The site on this bacterial MazG-like NTP pyrophosphohydrolase domain poses a problem of mixed chemistry. Its helices present a long stretch of aliphatic and aromatic side chains, interrupted by acids and bases. A binder has to cover the nonpolar surface while accommodating the charges beside it. All structures and binding effects described here are computed, not measured.

Target sequence: MTKLEEEIEELKEALLLGEKEKAKDELGDILFVLVNLSRFLKVHPEKALSRTIRKFKTRFRYVEKRLQSMGKSFEQSNLAEMDGLWEEAKARSKRKARGAKAS

The starting minibinder has 88 residues and four helices: QSSSERIAEALASLAEELAKQGEVDLAVPILELADAIEDGDPEAIATAIENILLVAALEAEPEDDPEDRRMREFLRLRSRRRYERLNS

This is the structural model for those sequences.
Amino acid sequence: MTKLEEEIEELKEALLLGEKEKAKDELGDILFVLVNLSRFLKVHPEKALSRTIRKFKTRFRYVEKRLQSMGKSFEQSNLAEMDGLWEEAKARSKRKARGAKAS
Amino acid sequence: QSSSERIAEALASLAEELAKQGEVDLAVPILELADAIEDGDPEAIATAIENILLVAALEAEPEDDPEDRRMREFLRLRSRRRYERLNS
Repeated sequence: MTKLEEEIEELKEALLLGEKEKAKDELGDILFVLVNLSRFLKVHPEKALSRTIRKFKTRFRYVEKRLQSMGKSFEQSNLAEMDGLWEEAKARSKRKARGAKAS
Repeated sequence: QSSSERIAEALASLAEELAKQGEVDLAVPILELADAIEDGDPEAIATAIENILLVAALEAEPEDDPEDRRMREFLRLRSRRRYERLNS
């Protein structure tokens, strides 16, 4: 049995038993294994994490403002609309990056 | 059954349990990781791991900022709808 399989089973057990602090510990162990797996695959998501968080927050703010301008809450939207606005946010970030370099 | 198939099945079972517990924001990228492992797609594996780390990092921040609370509400609502699509 691999280390990852062991940690998954321990997390499932902790969840079923309602052991919240143990579940947090087991999740941490799984994240550690996943980071090591990604390094074996020659990718480093832990190094990009701050940028990924910043991108998520920036895109969220755009989607929220667009829905507000439509008079909609998140619940009044749907998956297709939210995904479309999310893609708009991604494209907007790319245009801003190119525009900032123009002179 | 190969090691990859066992791991993918364990991850899918974990995602199901997380969704039952109301943790759909974590369940989605874990299920995506299971699918990526079955497909043998390293880029999809890396993307799923990045999303798991993102969700974990957002959960570690305090919820007393109103923007963070709205952001988590958005993430959970979108994740619930995506989880249903992934399981259909």

Every substitution is in the binder. Each candidate is made from, and compared with, the working design, meaning the best so far.

## Candidate 1: positions 50, 58 and 75

Glu50→Lys, Leu58→Ala and Leu75→His together give a far poorer predicted binder. Originally, both leucines rest against target Phe56, while Glu50 grazes target Pro45 and Thr52. Losing nonpolar cover over Phe56 may contribute, but the candidate has no reliable pose in which to check this.

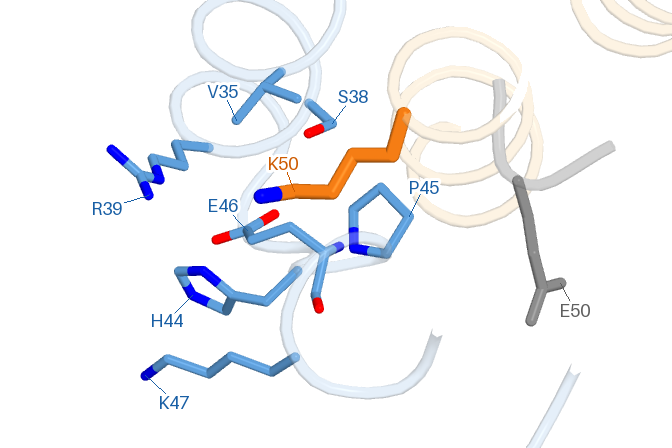
Glu50→Lys near target Ser38, Pro45 and Glu46, overlaid on the earlier pose, with the old side chain gray, the new one orange and target residues blue. Here and below, any dashes link polar atoms that lie close in one sampled model; the discussion ignores those that don't recur across predictions.

## Candidate 2: positions 53 and 54

With Leu53→Trp and Leu54→Ile, predicted affinity is lower. In helix 3, the tryptophan keeps target Leu31 and Val35 but trades Pro45 for Leu41 and Leu49, and the isoleucine loses target Ile53. Binder Ile45 and Ile52 also lose their partners, so the bulky indole may be displacing its neighbors.

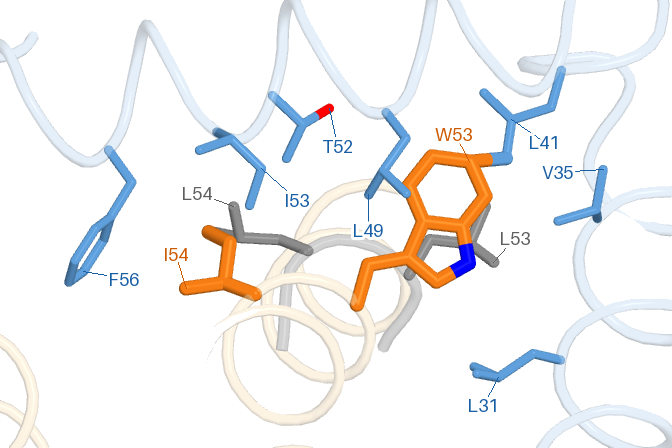
Leu53→Trp and Leu54→Ile with target Leu31, Val35, Leu49 and Phe56.

## Candidate 3: position 54

Leu54→Phe alone ranks worse. The ring meets target Thr52, Ile53 and Phe56 just as leucine does, so its own contacts do not explain the result. Binder Leu33 and Leu58 separate from target Leu34 and Phe56, respectively, which may reflect a shifted fit in this background.

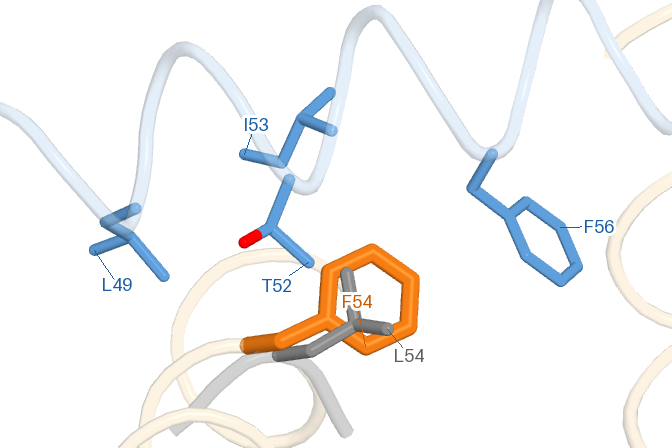
Leu54→Phe beside target Thr52, Ile53 and Phe56.

## Candidate 4: positions 21 and 81

Gln21→Asn with Arg81→Glu is favored by the calculation. In helix 1, Asn21 lies against target Leu15 instead of hydrogen-bonding to its backbone. In helix 4, Glu81 keeps target Leu79, gives up Met82 and a hydrogen bond to the Ser77 backbone, and sits near the like-charged Asp83. These contacts offer no clear reason for the gain. The pair enters the working design.

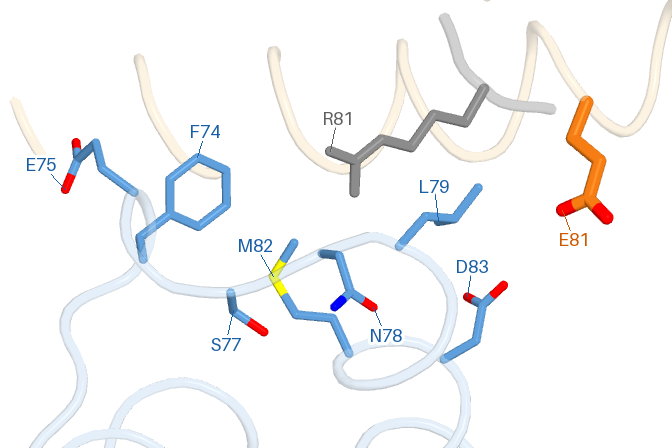
Arg81→Glu near target Ser77, Leu79, Met82 and Asp83.

## Candidate 5: positions 74 and 81

Phe74→Tyr and Glu81→Ala leave predicted affinity about unchanged. The tyrosine stays among target Phe60, Phe74, Met82 and Trp86 and adds a hydrogen bond to Asp83, while the alanine removes a nearby negative charge. However, binder Arg78 loses its salt bridge to Asp83, so gains and losses may cancel. Neither substitution is kept.

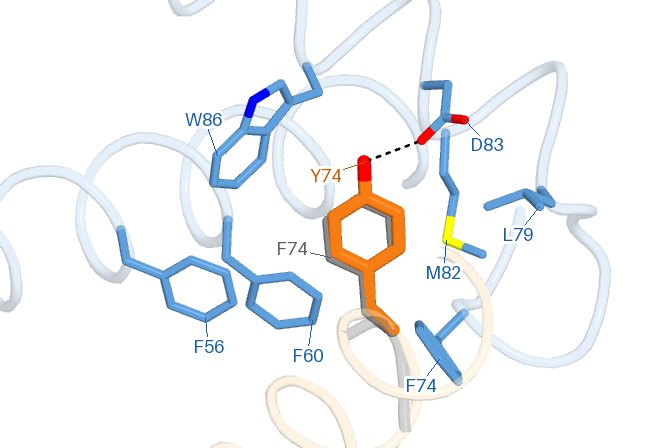
Phe74→Tyr among target Phe60, Met82, Asp83 and Trp86.

## Candidate 6: position 42

Pro42→Arg ranks about the same and is not retained. The proline in helix 3 only brushes target Val43, whereas arginine hydrogen-bonds to the backbone of target Leu41. Such a peripheral bond probably gains little over bonding to water.

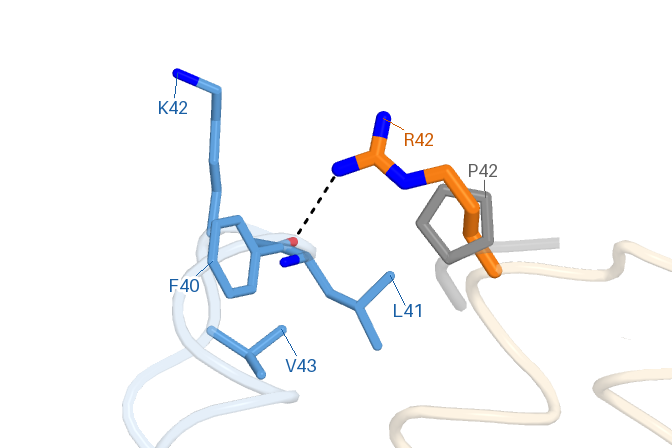
Pro42→Arg beside target Leu41 and Val43.

## Candidate 7: positions 6, 71 and 74

The calculation strongly disfavors Arg6→Tyr, Met71→Trp and Phe74→Tyr in combination, and finds no dependable pose. The change removes a salt bridge to target Glu5 and puts a rigid indole where flexible methionine fits along target Phe56, Lys57, Phe60 and Arg61. Since Tyr74 is tolerated in candidate 5, suspicion falls on the other substitutions or on their combination with it.

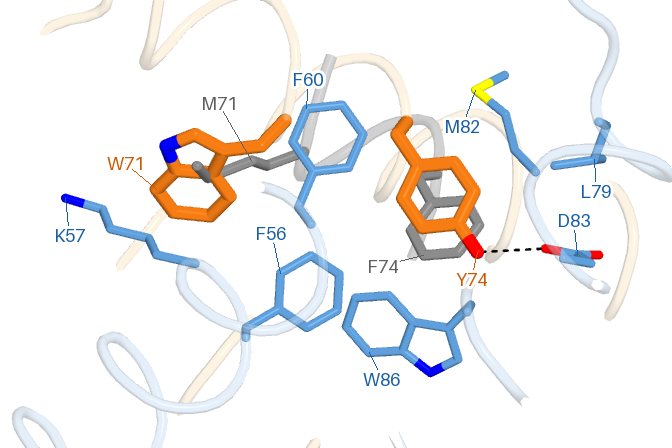
Phe74→Tyr and Met71→Trp with target Phe56, Lys57, Phe60 and Trp86.

## Candidate 8: positions 60 and 81

Ala60→Arg with Glu81→Arg is expected to reduce affinity. Position 60 has no lasting target contact either way. Arg81 regains target Met82 and the backbone bond to Ser77, while binder Arg70 loses target Phe60. As in candidate 4, the design with Arg81 ranks lower despite richer local contacts, although neither comparison isolates it.

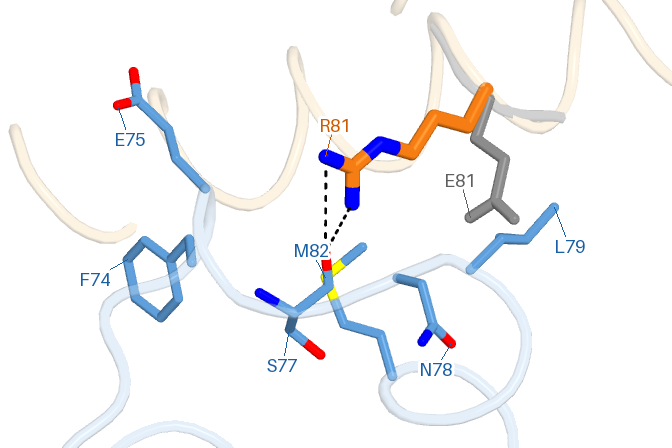
Glu81→Arg near target Ser77, Leu79 and Met82, with the old binder overlaid on the new pose.

## Candidate 9: positions 6 and 10

Arg6→Tyr and Ala10→Met yield a poorer predicted binder. The salt bridge to target Glu5 becomes a neutral hydrogen bond, and Met10 reaches beyond target Ile8 to Leu4 and Glu5. Binder Ile7 loses Glu5. Either the lost charge pairing or crowding along helix 1 could be responsible.

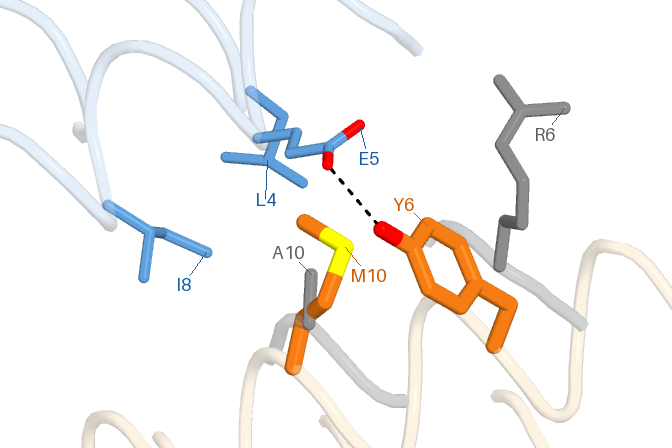
Ala10→Met and Arg6→Tyr facing target Leu4, Glu5 and Ile8.

## Candidate 10: position 82

Arg82→Glu makes no appreciable difference to predicted affinity and is set aside. Neither side chain engages the target steadily, which probably explains why reversing this charge in helix 4 matters so little.

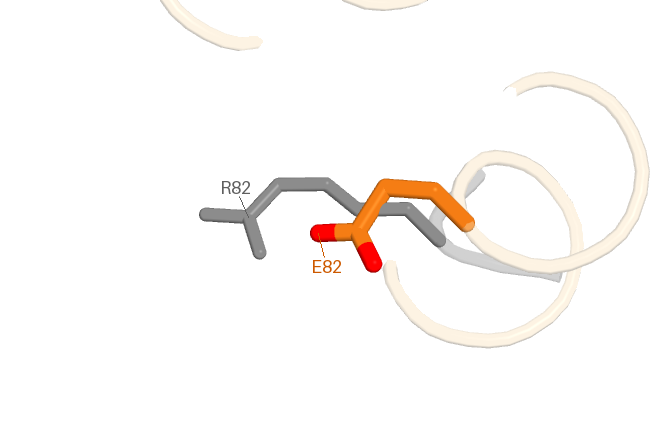
Arg82→Glu, with no target residue close enough to draw.

## Candidate 11: position 50

Glu50→Ile is expected to enhance affinity. Glutamate touches target Pro45, and isoleucine extends that contact to Ala48 and Thr52. This largely nonpolar patch of the target plausibly prefers a hydrocarbon side chain to a carboxylate, which is costly to strip of water. Ile50 joins the working design.

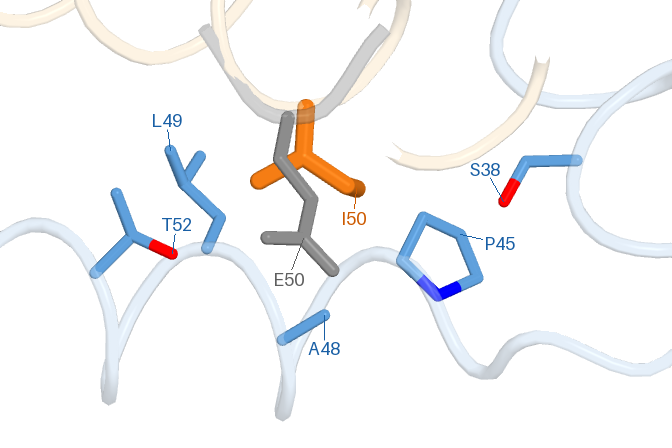
Glu50→Ile against target Pro45, Ala48 and Thr52.

## Candidate 12: positions 70, 74 and 78

Predicted affinity is much lower with Arg70→Gln, Phe74→His and Arg78→Lys, and no credible pose emerges. In the working design, Arg70 and Arg78 form salt bridges to target Glu64 and Asp83, flanking a ring nestled among target Phe60, Phe74, Met82 and Trp86. Glutamine has no charge, lysine has less reach, and histidine is smaller and more polar than phenylalanine. Any of these could weaken the anchoring of helix 4.

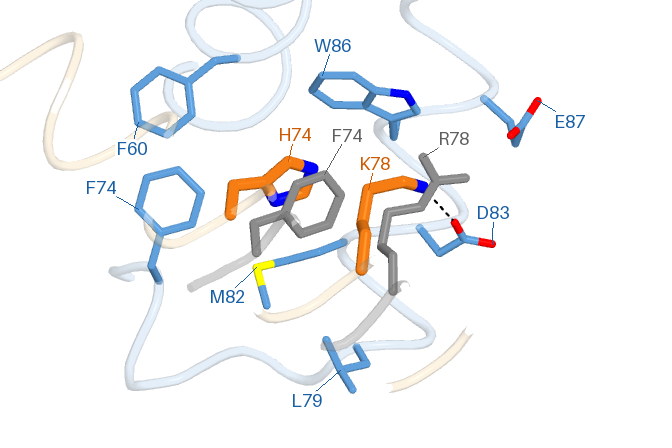
Phe74→His and Arg78→Lys near target Phe60, Met82, Asp83 and Trp86.

## Candidate 13: positions 75 and 88

Leu75→His with Ser88→Gln ranks level with the working design, so neither is adopted. Histidine preserves the contact with target Phe56, and the terminal residue stays free of steady contacts. This tolerance suggests that His75 alone does not account for candidate 1.

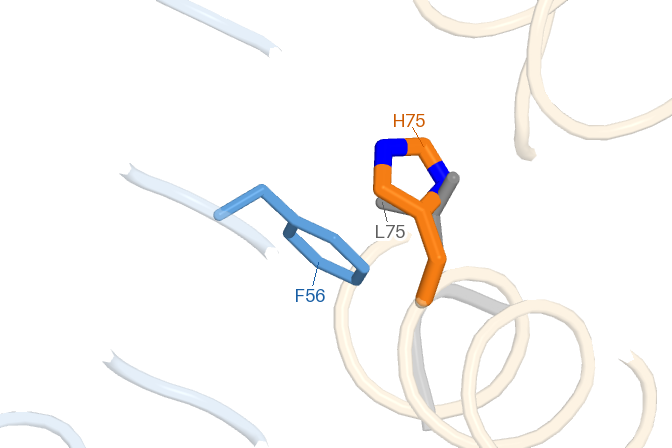
Leu75→His beside target Phe56.

## Candidate 14: positions 14 and 77

Leu14→Tyr with Leu77→Glu ranks far worse. Position 77 only skims target Leu79 before and after. Leu14 fits among target Ile8, Leu11 and Lys12, but tyrosine keeps only Leu11 and turns toward Leu15 and Leu27. Binder Ser13 loses its hydrogen bond to Lys12, and binder Leu18 and Asn21 lose Leu15. The larger ring seems the likelier cause, perhaps by prying helix 1 out of place.

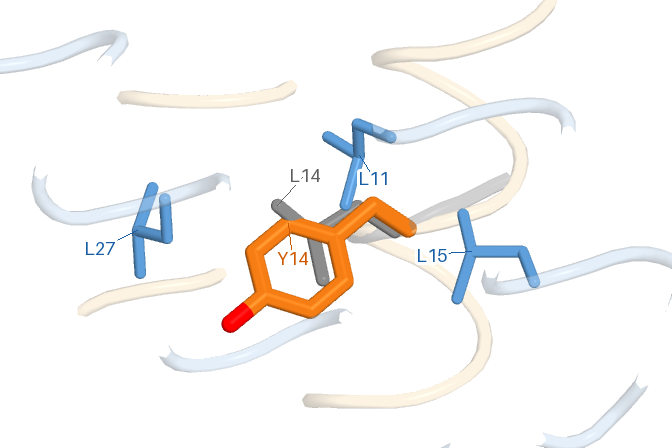
Leu14→Tyr near target Leu11, Leu15 and Leu27, with the old binder overlaid on the new pose.

## Candidate 15: positions 30, 54 and 71

Ile30→Phe, Leu54→Phe and Met71→Glu produce a better predicted binder. From helix 2, Phe30 reaches target Leu27 and Ile30, where isoleucine has no steady contact. Phe54 adds target Phe56, which Leu54 no longer touches in the working design. Glu71 still lies along target Phe56 and Phe60, and turns a packing contact with Lys57 into a salt bridge. Because Phe54 alone ranks worse in candidate 3, the gain may come from its companions or the changed background. All three are carried forward.

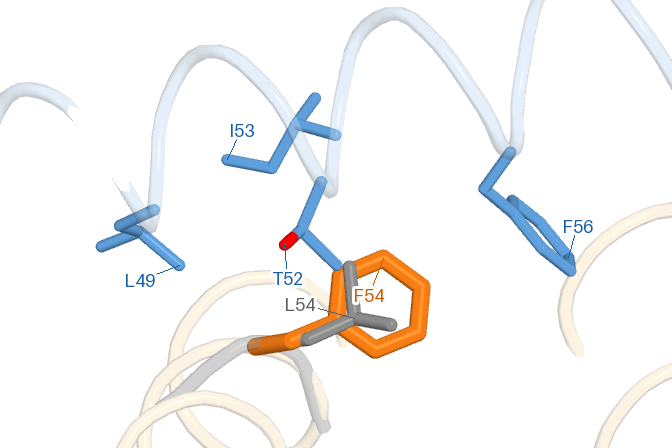
Leu54→Phe with target Leu49, Thr52, Ile53 and Phe56.

## Candidate 16: positions 1 and 3

Gln1→Pro and Ser3→Glu are neutral in the calculation and are left out. Position 1 remains unengaged, while Glu3 picks up target Thr2. A contact between two chain ends probably contributes little.

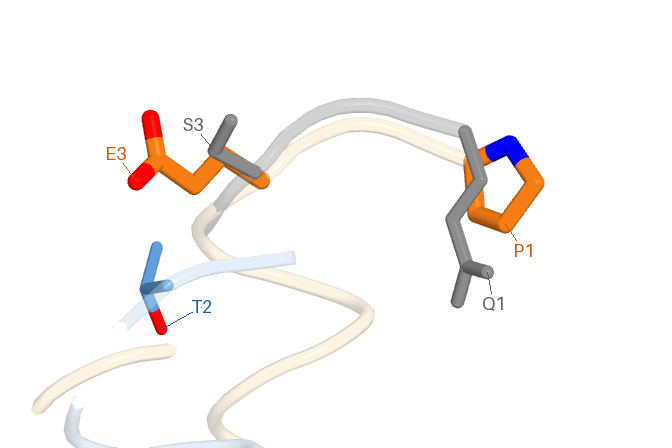
Ser3→Glu and Gln1→Pro near target Thr2.

## Candidate 17: positions 42 and 77

With Pro42→Arg and Leu77→Met, predicted affinity holds about steady. Arg42 merely grazes target Phe40 and Leu41. Met77 adds target Met82 to the existing Leu79 contact, while binder Ala46 loses target Val43. These look like minor exchanges at the rim, and the working design stands.

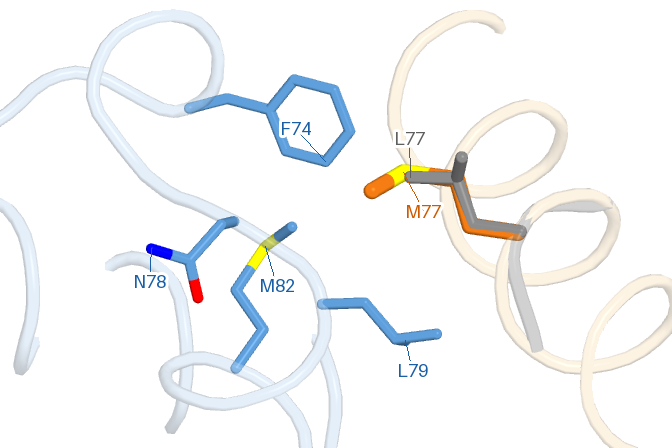
Leu77→Met near target Leu79 and Met82.

## The final design

Candidate 15 is the best overall, ranking far better than the start with a confidently predicted interface. It carries Gln21→Asn, Ile30→Phe, Glu50→Ile, Leu54→Phe, Met71→Glu and Arg81→Glu.

Final sequence: QSSSERIAEALASLAEELAKNGEVDLAVPFLELADAIEDGDPEAIATAIINILFVAALEAEPEDDPEDRREREFLRLRSRERYERLNS

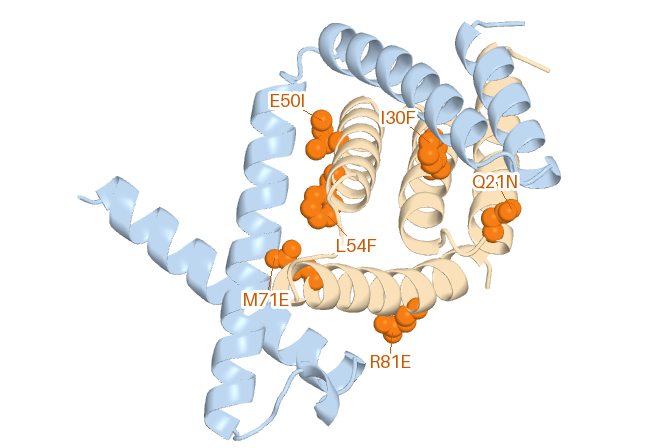
The final complex, with the target pale blue, the binder pale orange and side chains that differ from the start as orange spheres.

## What this target wants

The predictions favor a continuous nonpolar face with closely fitted side chains. Binder Ala10, Leu11, Leu14 and Leu18 cover the target from Ile8 to Leu15, and Phe30 meets target Leu27 and Ile30. Aliphatic residues at binder positions 49, 50, 52 and 53 cover the region from target Leu31 to Ala48 and Leu49, with Ile50 the only improvement shown in isolation. Binder Phe54 and Leu58 rest on target Phe56, and position 74 suits phenylalanine, or possibly tyrosine, beside target Phe60 and Trp86.

Around this face, the favored design pairs charges: binder Arg6, Arg70 and Arg78 with target Glu5, Glu64 and Asp83, and binder Asp68 and Glu71 with target Lys57.

The predictions argue for caution with large aromatics at binder positions 14, 53 and 71, with replacing Arg6 or restoring Arg81, and with weakening positions 70, 74 and 78 together, though all these warnings come from combined substitutions. Changes at the termini or at positions 42 and 82 bring little predicted benefit.